Biochemist: The target is a protease inhibitor I9 family protein from Bacillaceae: MNSSIYVDPKIDLNSEESIEVIIQFKTNPAKVQIALSDAGLTLDQAMQNVEESHKRFEAELIRISNEHLISFDILNRYKEVYNGVAMRIQGVNIKYLLQSSEMKAIHLNSQMSIPIQPNDPRYQI

The starting binder is a nanobody: QVQLQESGGGLVQPGGSLRLSCAASGSISSINQMGWYRQPPGKQREWVATIAKSDVIAYADSVKGRFAISRDNAKNTVYLQMNDLKPEDTAVYYCNALGSDSTSWGQGTQVTVSS

Co-folded model of the target and the binder:
Amino acid sequence: MNSSIYVDPKIDLNSEESIEVIIQFKTNPAKVQIALSDAGLTLDQAMQNVEESHKRFEAELIRISNEHLISFDILNRYKEVYNGVAMRIQGVNIKYLLQSSEMKAIHLNSQMSIPIQPNDPRYQI
Amino acid sequence: QVQLQESGGGLVQPGGSLRLSCAASGSISSINQMGWYRQPPGKQREWVATIAKSDVIAYADSVKGRFAISRDNAKNTVYLQMNDLKPEDTAVYYCNALGSDSTSWGQGTQVTVSS
Repeated sequence: MNSSIYVDPKIDLNSEESIEVIIQFKTNPAKVQIALSDAGLTLDQAMQNVEESHKRFEAELIRISNEHLISFDILNRYKEVYNGVAMRIQGVNIKYLLQSSEMKAIHLNSQMSIPIQPNDPRYQI
Repeated sequence: QVQLQESGGGLVQPGGSLRLSCAASGSISSINQMGWYRQPPGKQREWVATIAKSDVIAYADSVKGRFAISRDNAKNTVYLQMNDLKPEDTAVYYCNALGSDSTSWGQGTQVTVSS
């Protein structure tokens, strides 16, 4: 059931270079879980579901990395608006992550420059 | 560069216990996980247990419930408590560290489970 993981087409899966990616988990952030629940899911329970999703993903990552001797670095863990991680990993090793049961999507982490501000007079309509 | 030093191997009877230690030195801030592999006589090296920097732990199925991995961050040391040892646990045990760009191995310590 992990065959539907979205892989950002900008990711070069043949690259031997380390790249930064953002991984989205299937478990929704707590706010989204509460909004979708009819049965009074508490904030504490929703946050615990988020915490457990990170533990399950990292346990998967430990198994996968030891099976294939993959180096990686978890750069950030997102638990509020976004549920997932930022990770540095070689592009050629991303194919092994696609066996994850926790991953929904993987995106290239583009280091965003500050965008053109909406109030910048050069771009007002 | 990370250097790993194992200790604690030896001869033990079936059902006995041993505790292995692995002290890490060098560029230890680059380590994302540390763990143990083993190589039984005439077999390929196999994964045993790993502890991540986050304290998340995973075990191979063959040792789950009998072995416990732990870490002392003040000593940069990882331990493998091995309980209820069986003859099939006989192997050279290797400490392993995975970082962002590299893998490091210890020299190995012999564990022999024999009556």

Where do they meet?

Structural biologist: On a helical stretch of the target from Lys55 to Asn66, the loop from Leu69 to Phe72, and strand residues Asp73 and Arg77. The nanobody uses its three CDR loops plus framework Tyr37 and Trp47. Numbering is sequential along each chain, not an antibody scheme. Every structure and binding change here is a computed prediction, not an observation.

Biochemist: Taking the binder's edits step by step, does threonine 103 to isoleucine help or harm?

Structural biologist: It is predicted to help. In CDR3, Thr103 only grazes the target's Ser71, whereas isoleucine packs against Leu69, as Trp105 now does too. A hydrophobic neighbour probably suits that leucine. This becomes the current lead.

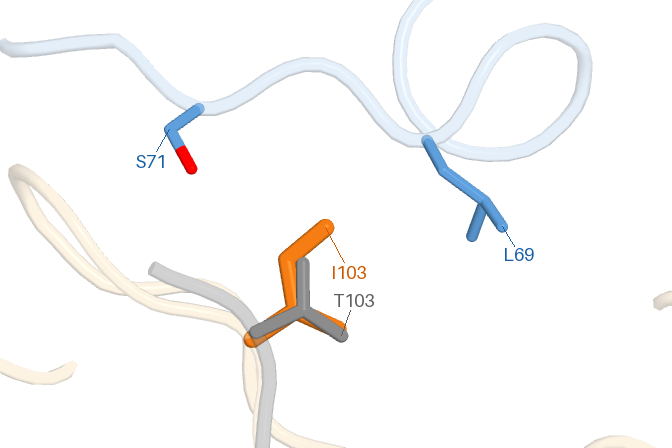
Threonine 103 to isoleucine near Leu69 and Ser71, with the old side chain gray, the new one orange and target residues blue. Here and below, any dashes link polar atoms that lie close in one sampled model; a bond that most other predictions lack is treated as absent in the text.

Biochemist: Does serine 100 to alanine give the target a stronger partner?

Structural biologist: No, an equivalent one in the model. Either CDR3 side chain rests against the target's Asp73, so the hydroxyl seems dispensable. Serine stays.

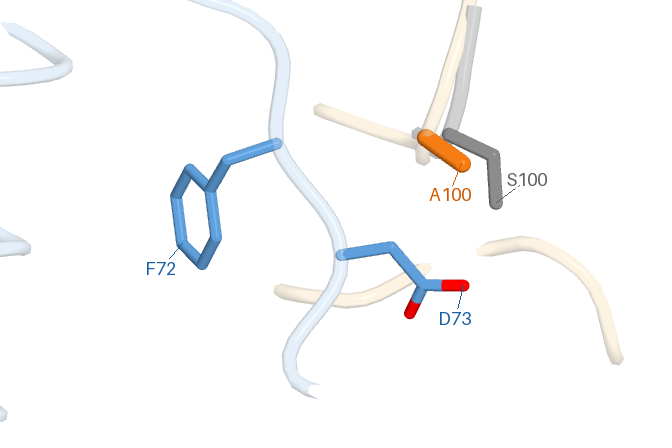
Serine 100 to alanine, with the target's Phe72 and Asp73.

Biochemist: Does aspartate 101 to asparagine push affinity up or down?

Structural biologist: Neither, by prediction, so it is not kept. This CDR3 aspartate only brushes the target's Ser18 and Ser71, and asparagine just Ser71. Its charge apparently matters little.

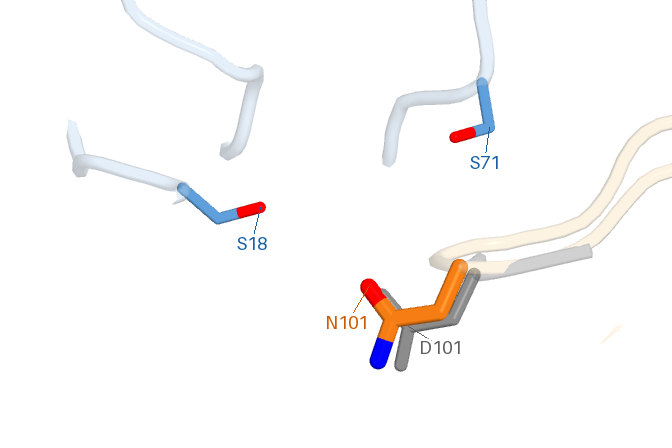
Aspartate 101 to asparagine, with the target's Ser18 and Ser71.

Biochemist: Does serine 54 to asparagine reduce binding?

Structural biologist: Yes, predicted binding falls. Both residues hydrogen-bond from CDR2 to the target's Glu58. The binder's Ala52 loses touch with that glutamate, but the contacts offer no clear explanation.

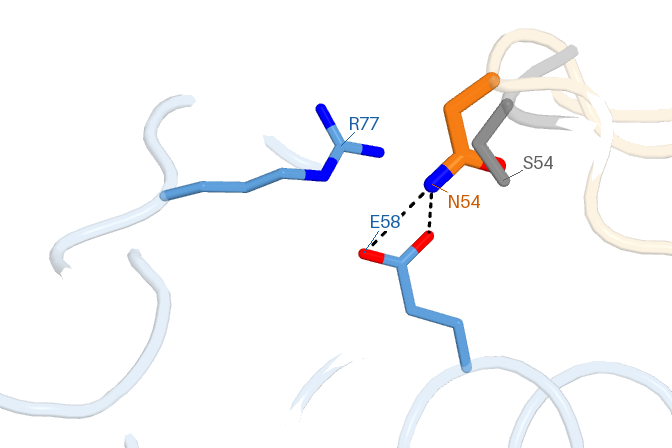
Serine 54 to asparagine, with the target's Glu58 and Arg77.

Biochemist: How does threonine 50 to leucine look?

Structural biologist: Poor; modelled binding deteriorates. Thr50 in CDR2 packs against the target's Ile62 and hydrogen-bonds to Asn66. Leucine does neither, the pose shifts, and the binder's Tyr37 loses its hold on the Asn66 side chain. The spot seems to need something small and polar.

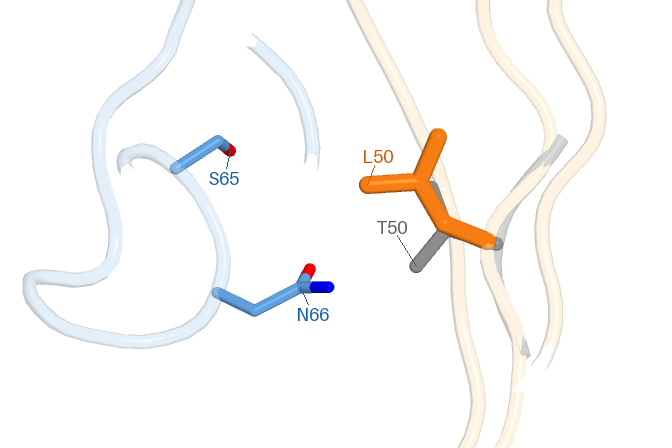
Threonine 50 to leucine near the target's Ser65 and Asn66, with the old binder laid onto the new pose.

Biochemist: Is asparagine 32 to lysine a help or a harm?

Structural biologist: A predicted harm. Asn32 in CDR1 hydrogen-bonds to the backbone of the target's Phe72, while lysine finds no lasting partner. The pose moves, and neighbouring Gln33 lets go of Ser65 and Phe72, suggesting that the short amide anchors this loop.

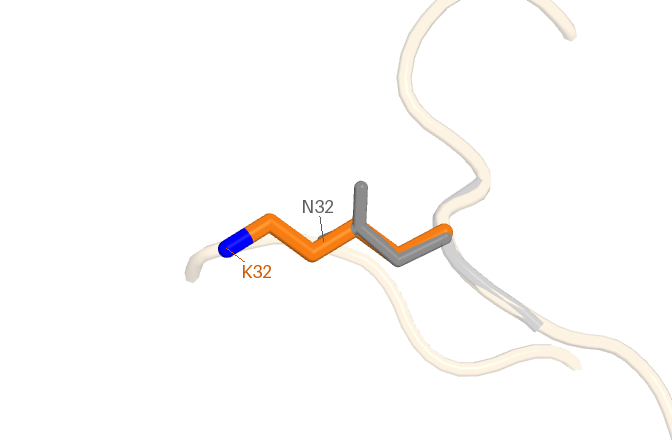
Asparagine 32 to lysine, with the old binder laid onto the new pose and no target residue near enough to draw.

Biochemist: Would glutamine 33 to methionine make a stronger partner?

Structural biologist: No, a weaker one is expected. Methionine keeps this CDR1 position against the target's Phe72 and adds Ile62, but gives up the hydrogen bond to Ser65. The binder's Leu98 and Trp105 also lose contacts. The extra hydrophobic packing apparently cannot compensate.

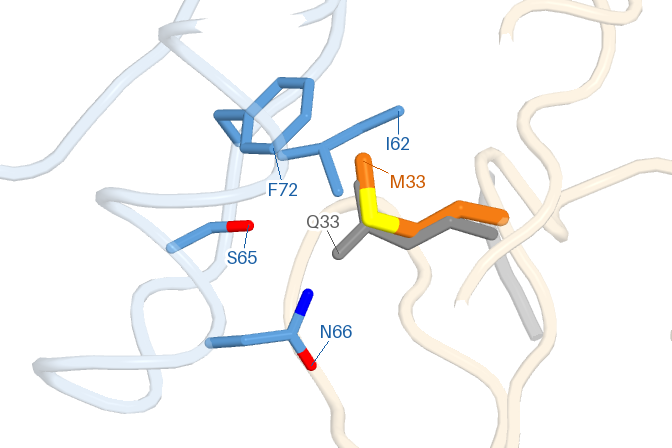
Glutamine 33 to methionine, with the target's Ile62, Ser65, Asn66 and Phe72.

Biochemist: Which way does tyrosine 59 to valine move affinity?

Structural biologist: Neither way, the model suggests. Tyr59 in CDR2 uses its backbone to hydrogen-bond to the target's Arg63, which valine merely skims. Neither ring nor bond looks essential, and the current lead stands.

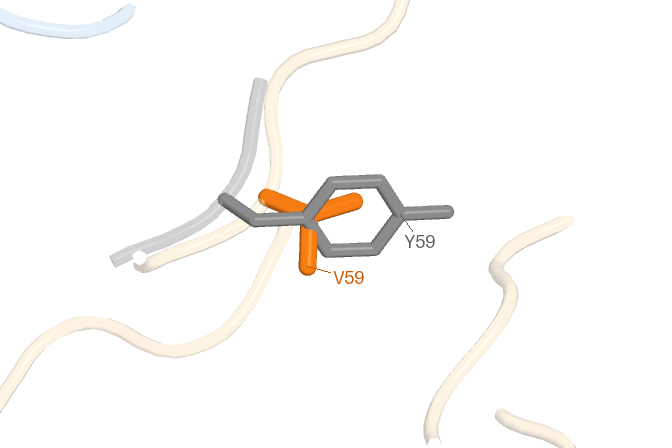
Tyrosine 59 to valine, with no target residue near enough to draw.

Biochemist: Does alanine 52 to phenylalanine weaken binding?

Structural biologist: Yes, severely, by prediction. Ala52 in CDR2 lies against the target's Glu58 and Ile62. With phenylalanine, no reliable binding arrangement emerges, probably because the ring has no room against the helix.

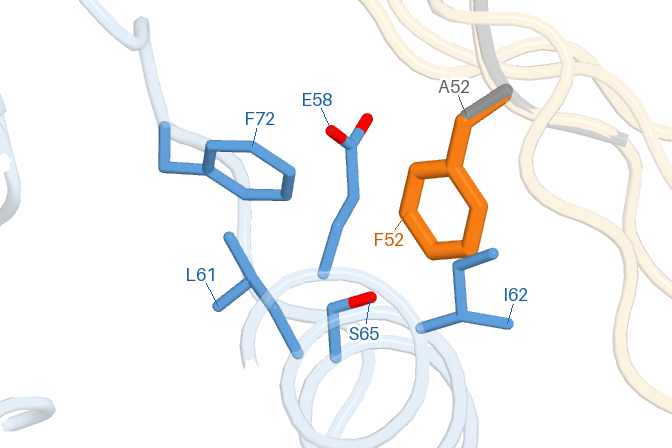
Alanine 52 to phenylalanine, laid onto the earlier pose, with the target's Glu58, Leu61, Ile62, Ser65 and Phe72.

Biochemist: What is the outlook for valine 56 to asparagine?

Structural biologist: Poor, with weaker computed binding. Val56 in CDR2 covers the target's Lys55, Glu58, Ala59 and Ile62. Asparagine gains a hydrogen bond to Glu58 but leaves the others, so nonpolar coverage seems worth more.

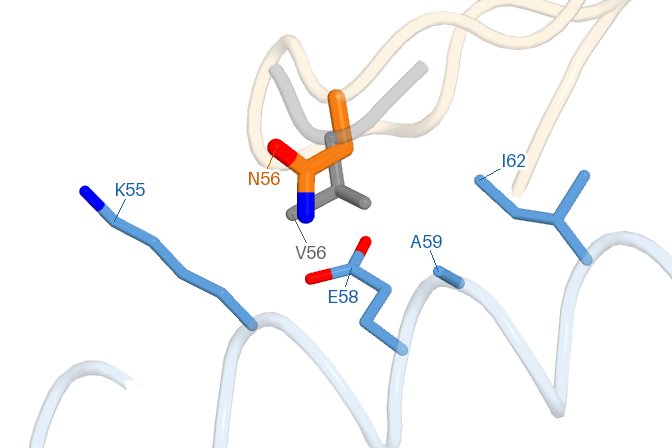
Valine 56 to asparagine, with the target's Lys55, Glu58, Ala59 and Ile62.

Biochemist: Tell me plainly whether glycine 99 to tyrosine helps or harms.

Structural biologist: It harms predicted binding. Gly99 in CDR3 lightly touches the target's Ser71 and Phe72, while tyrosine makes no stable contact. The binder's Leu98 also leaves Ser65, and Trp105 leaves Leu69. Perhaps this ring unsettles the loop.

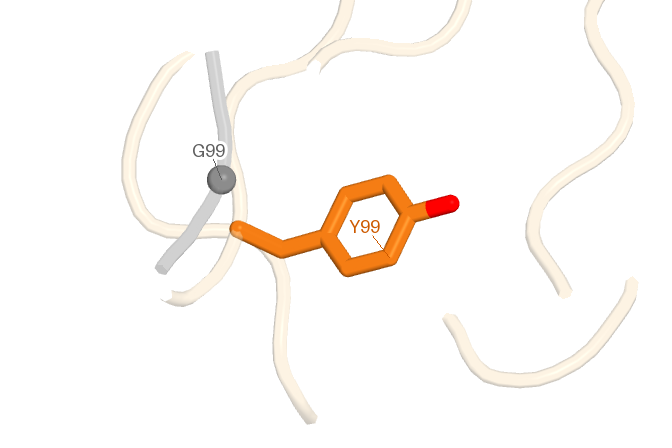
Glycine 99 to tyrosine, with no target residue near enough to draw.

Biochemist: Does the target get a stronger partner from valine 56 to arginine?

Structural biologist: No, a far weaker one in the model. The nanobody binds in a different pose, with arginine against the target's Leu69, away from valine's helical patch. Like asparagine, it seems a poor substitute for a compact hydrophobic group.

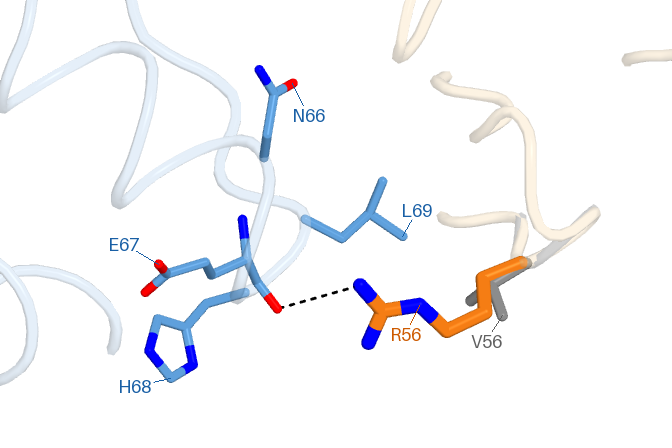
Valine 56 to arginine near the target's Asn66, Glu67, His68 and Leu69, with the old binder laid onto the new pose.

Biochemist: Does affinity go up or down with leucine 98 to phenylalanine?

Structural biologist: Up, by prediction. Leu98 in CDR3 packs against the target's Ser65, while phenylalanine also reaches Asn66, Leu69 and Ile70. The ring probably fills the space where helix meets loop, outweighing the packing lost between Gln33 and the target's Phe72, and between Ala52 and Glu58. It joins Ile103 in the current lead.

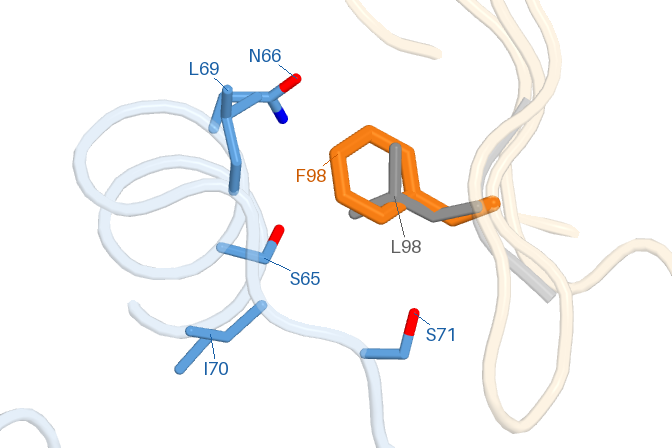
Leucine 98 to phenylalanine, with the target's Ser65, Asn66, Leu69, Ile70 and Ser71.

Biochemist: Does phenylalanine 98 to tyrosine reduce binding?

Structural biologist: No, modelled binding holds. Tyrosine keeps most of the packing and hydrogen-bonds to the target's Asn66 and Ser65 backbone. Those bonds may only repay the cost of taking a hydroxyl out of water. Phenylalanine stays.

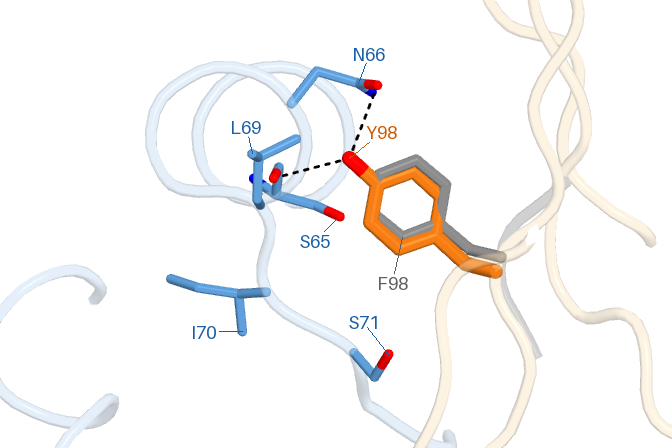
Phenylalanine 98 to tyrosine, with the target's Ser65, Asn66, Leu69, Ile70 and Ser71.

Biochemist: How does isoleucine 103 to lysine fare?

Structural biologist: Poorly; expected binding declines. Lysine only grazes the target's Leu69, where isoleucine packs, and the binder's Phe98 loses Ser65, Asn66 and Ile70. A charge appears to disrupt this hydrophobic cluster.

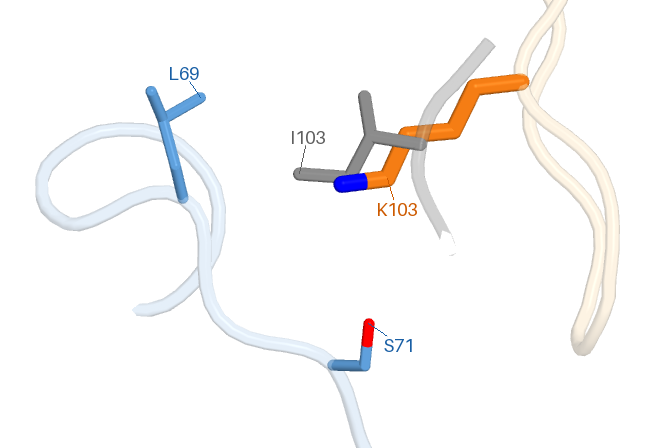
Isoleucine 103 to lysine, with the target's Leu69 and Ser71.

Biochemist: Does isoleucine 103 to arginine help or harm?

Structural biologist: It harms predicted binding greatly. Arginine still packs against the target's Leu69 and adds hydrogen bonds to Asn66 and the backbones of Ser65 and Ile70. But the binder's Asn32 loses its bond to Phe72, and Gln33 and Phe98 lose Ser65. The long, charged side chain may displace better interactions.

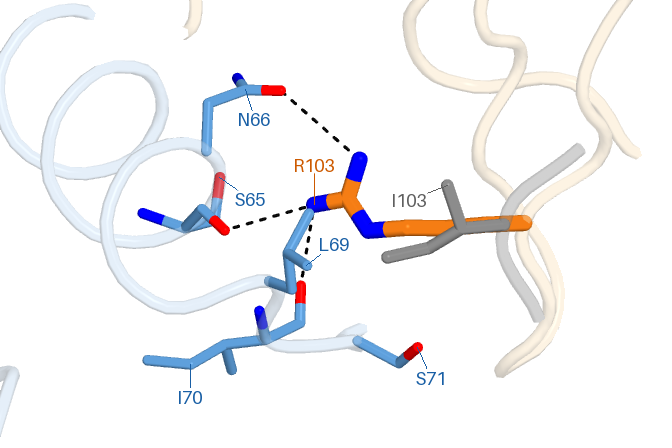
Isoleucine 103 to arginine, with the target's Ser65, Asn66, Leu69, Ile70 and Ser71.

Biochemist: Is the binder a stronger partner with glycine 99 to arginine?

Structural biologist: No, it is computed to be equivalent, so glycine stays. Both hydrogen-bond through their backbone to the target's Ser71, though the binder's Ser100 loses its bond to Asp73. Size alone therefore seems not to explain tyrosine's result here.

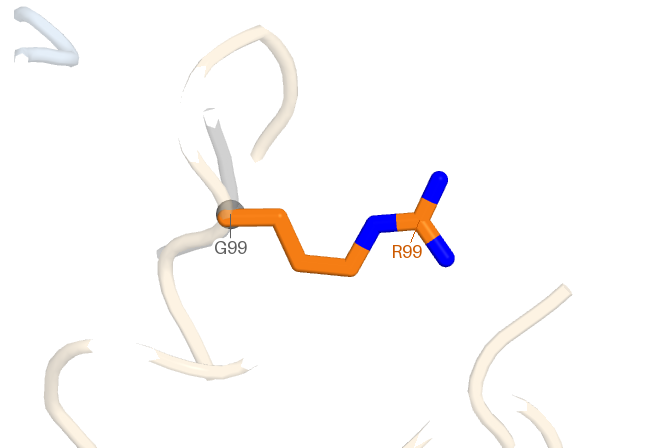
Glycine 99 to arginine, with no target residue near enough to draw.

Biochemist: Which design comes out best overall?

Structural biologist: The one carrying threonine 103 to isoleucine and leucine 98 to phenylalanine: QVQLQESGGGLVQPGGSLRLSCAASGSISSINQMGWYRQPPGKQREWVATIAKSDVIAYADSVKGRFAISRDNAKNTVYLQMNDLKPEDTAVYYCNAFGSDSISWGQGTQVTVSS

It is predicted to bind far better than the start, with a confidently modelled interface.

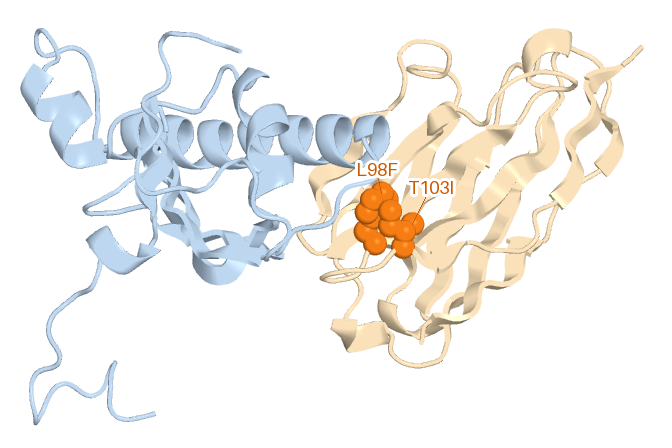
The whole final complex, target pale blue and binder pale orange, with the side chains that differ from the start as orange spheres.

Biochemist: So what does this target want from a binder?

Structural biologist: The predictions favor hydrophobic packing around its Leu69 and Ile70, from an aromatic ring at binder position 98 and isoleucine at 103. Along the helix they favor compact residues: valine at 56 over Ala59 and Ile62, alanine at 52, and serine at 54 beside Glu58. Framework Trp47 and Tyr37, never varied, also cover the helix.

They favor keeping the polar anchors too: the binder's Thr50 to Asn66, Gln33 to Ser65, and Asn32 to the Phe72 backbone. Positions 59, 100 and 101 tolerate the edits tried. They disfavor bulk at 52, leucine at 50, tyrosine at 99, positive charge at 32, 56 or 103, and new hydrogen bonds that come at the expense of existing packing.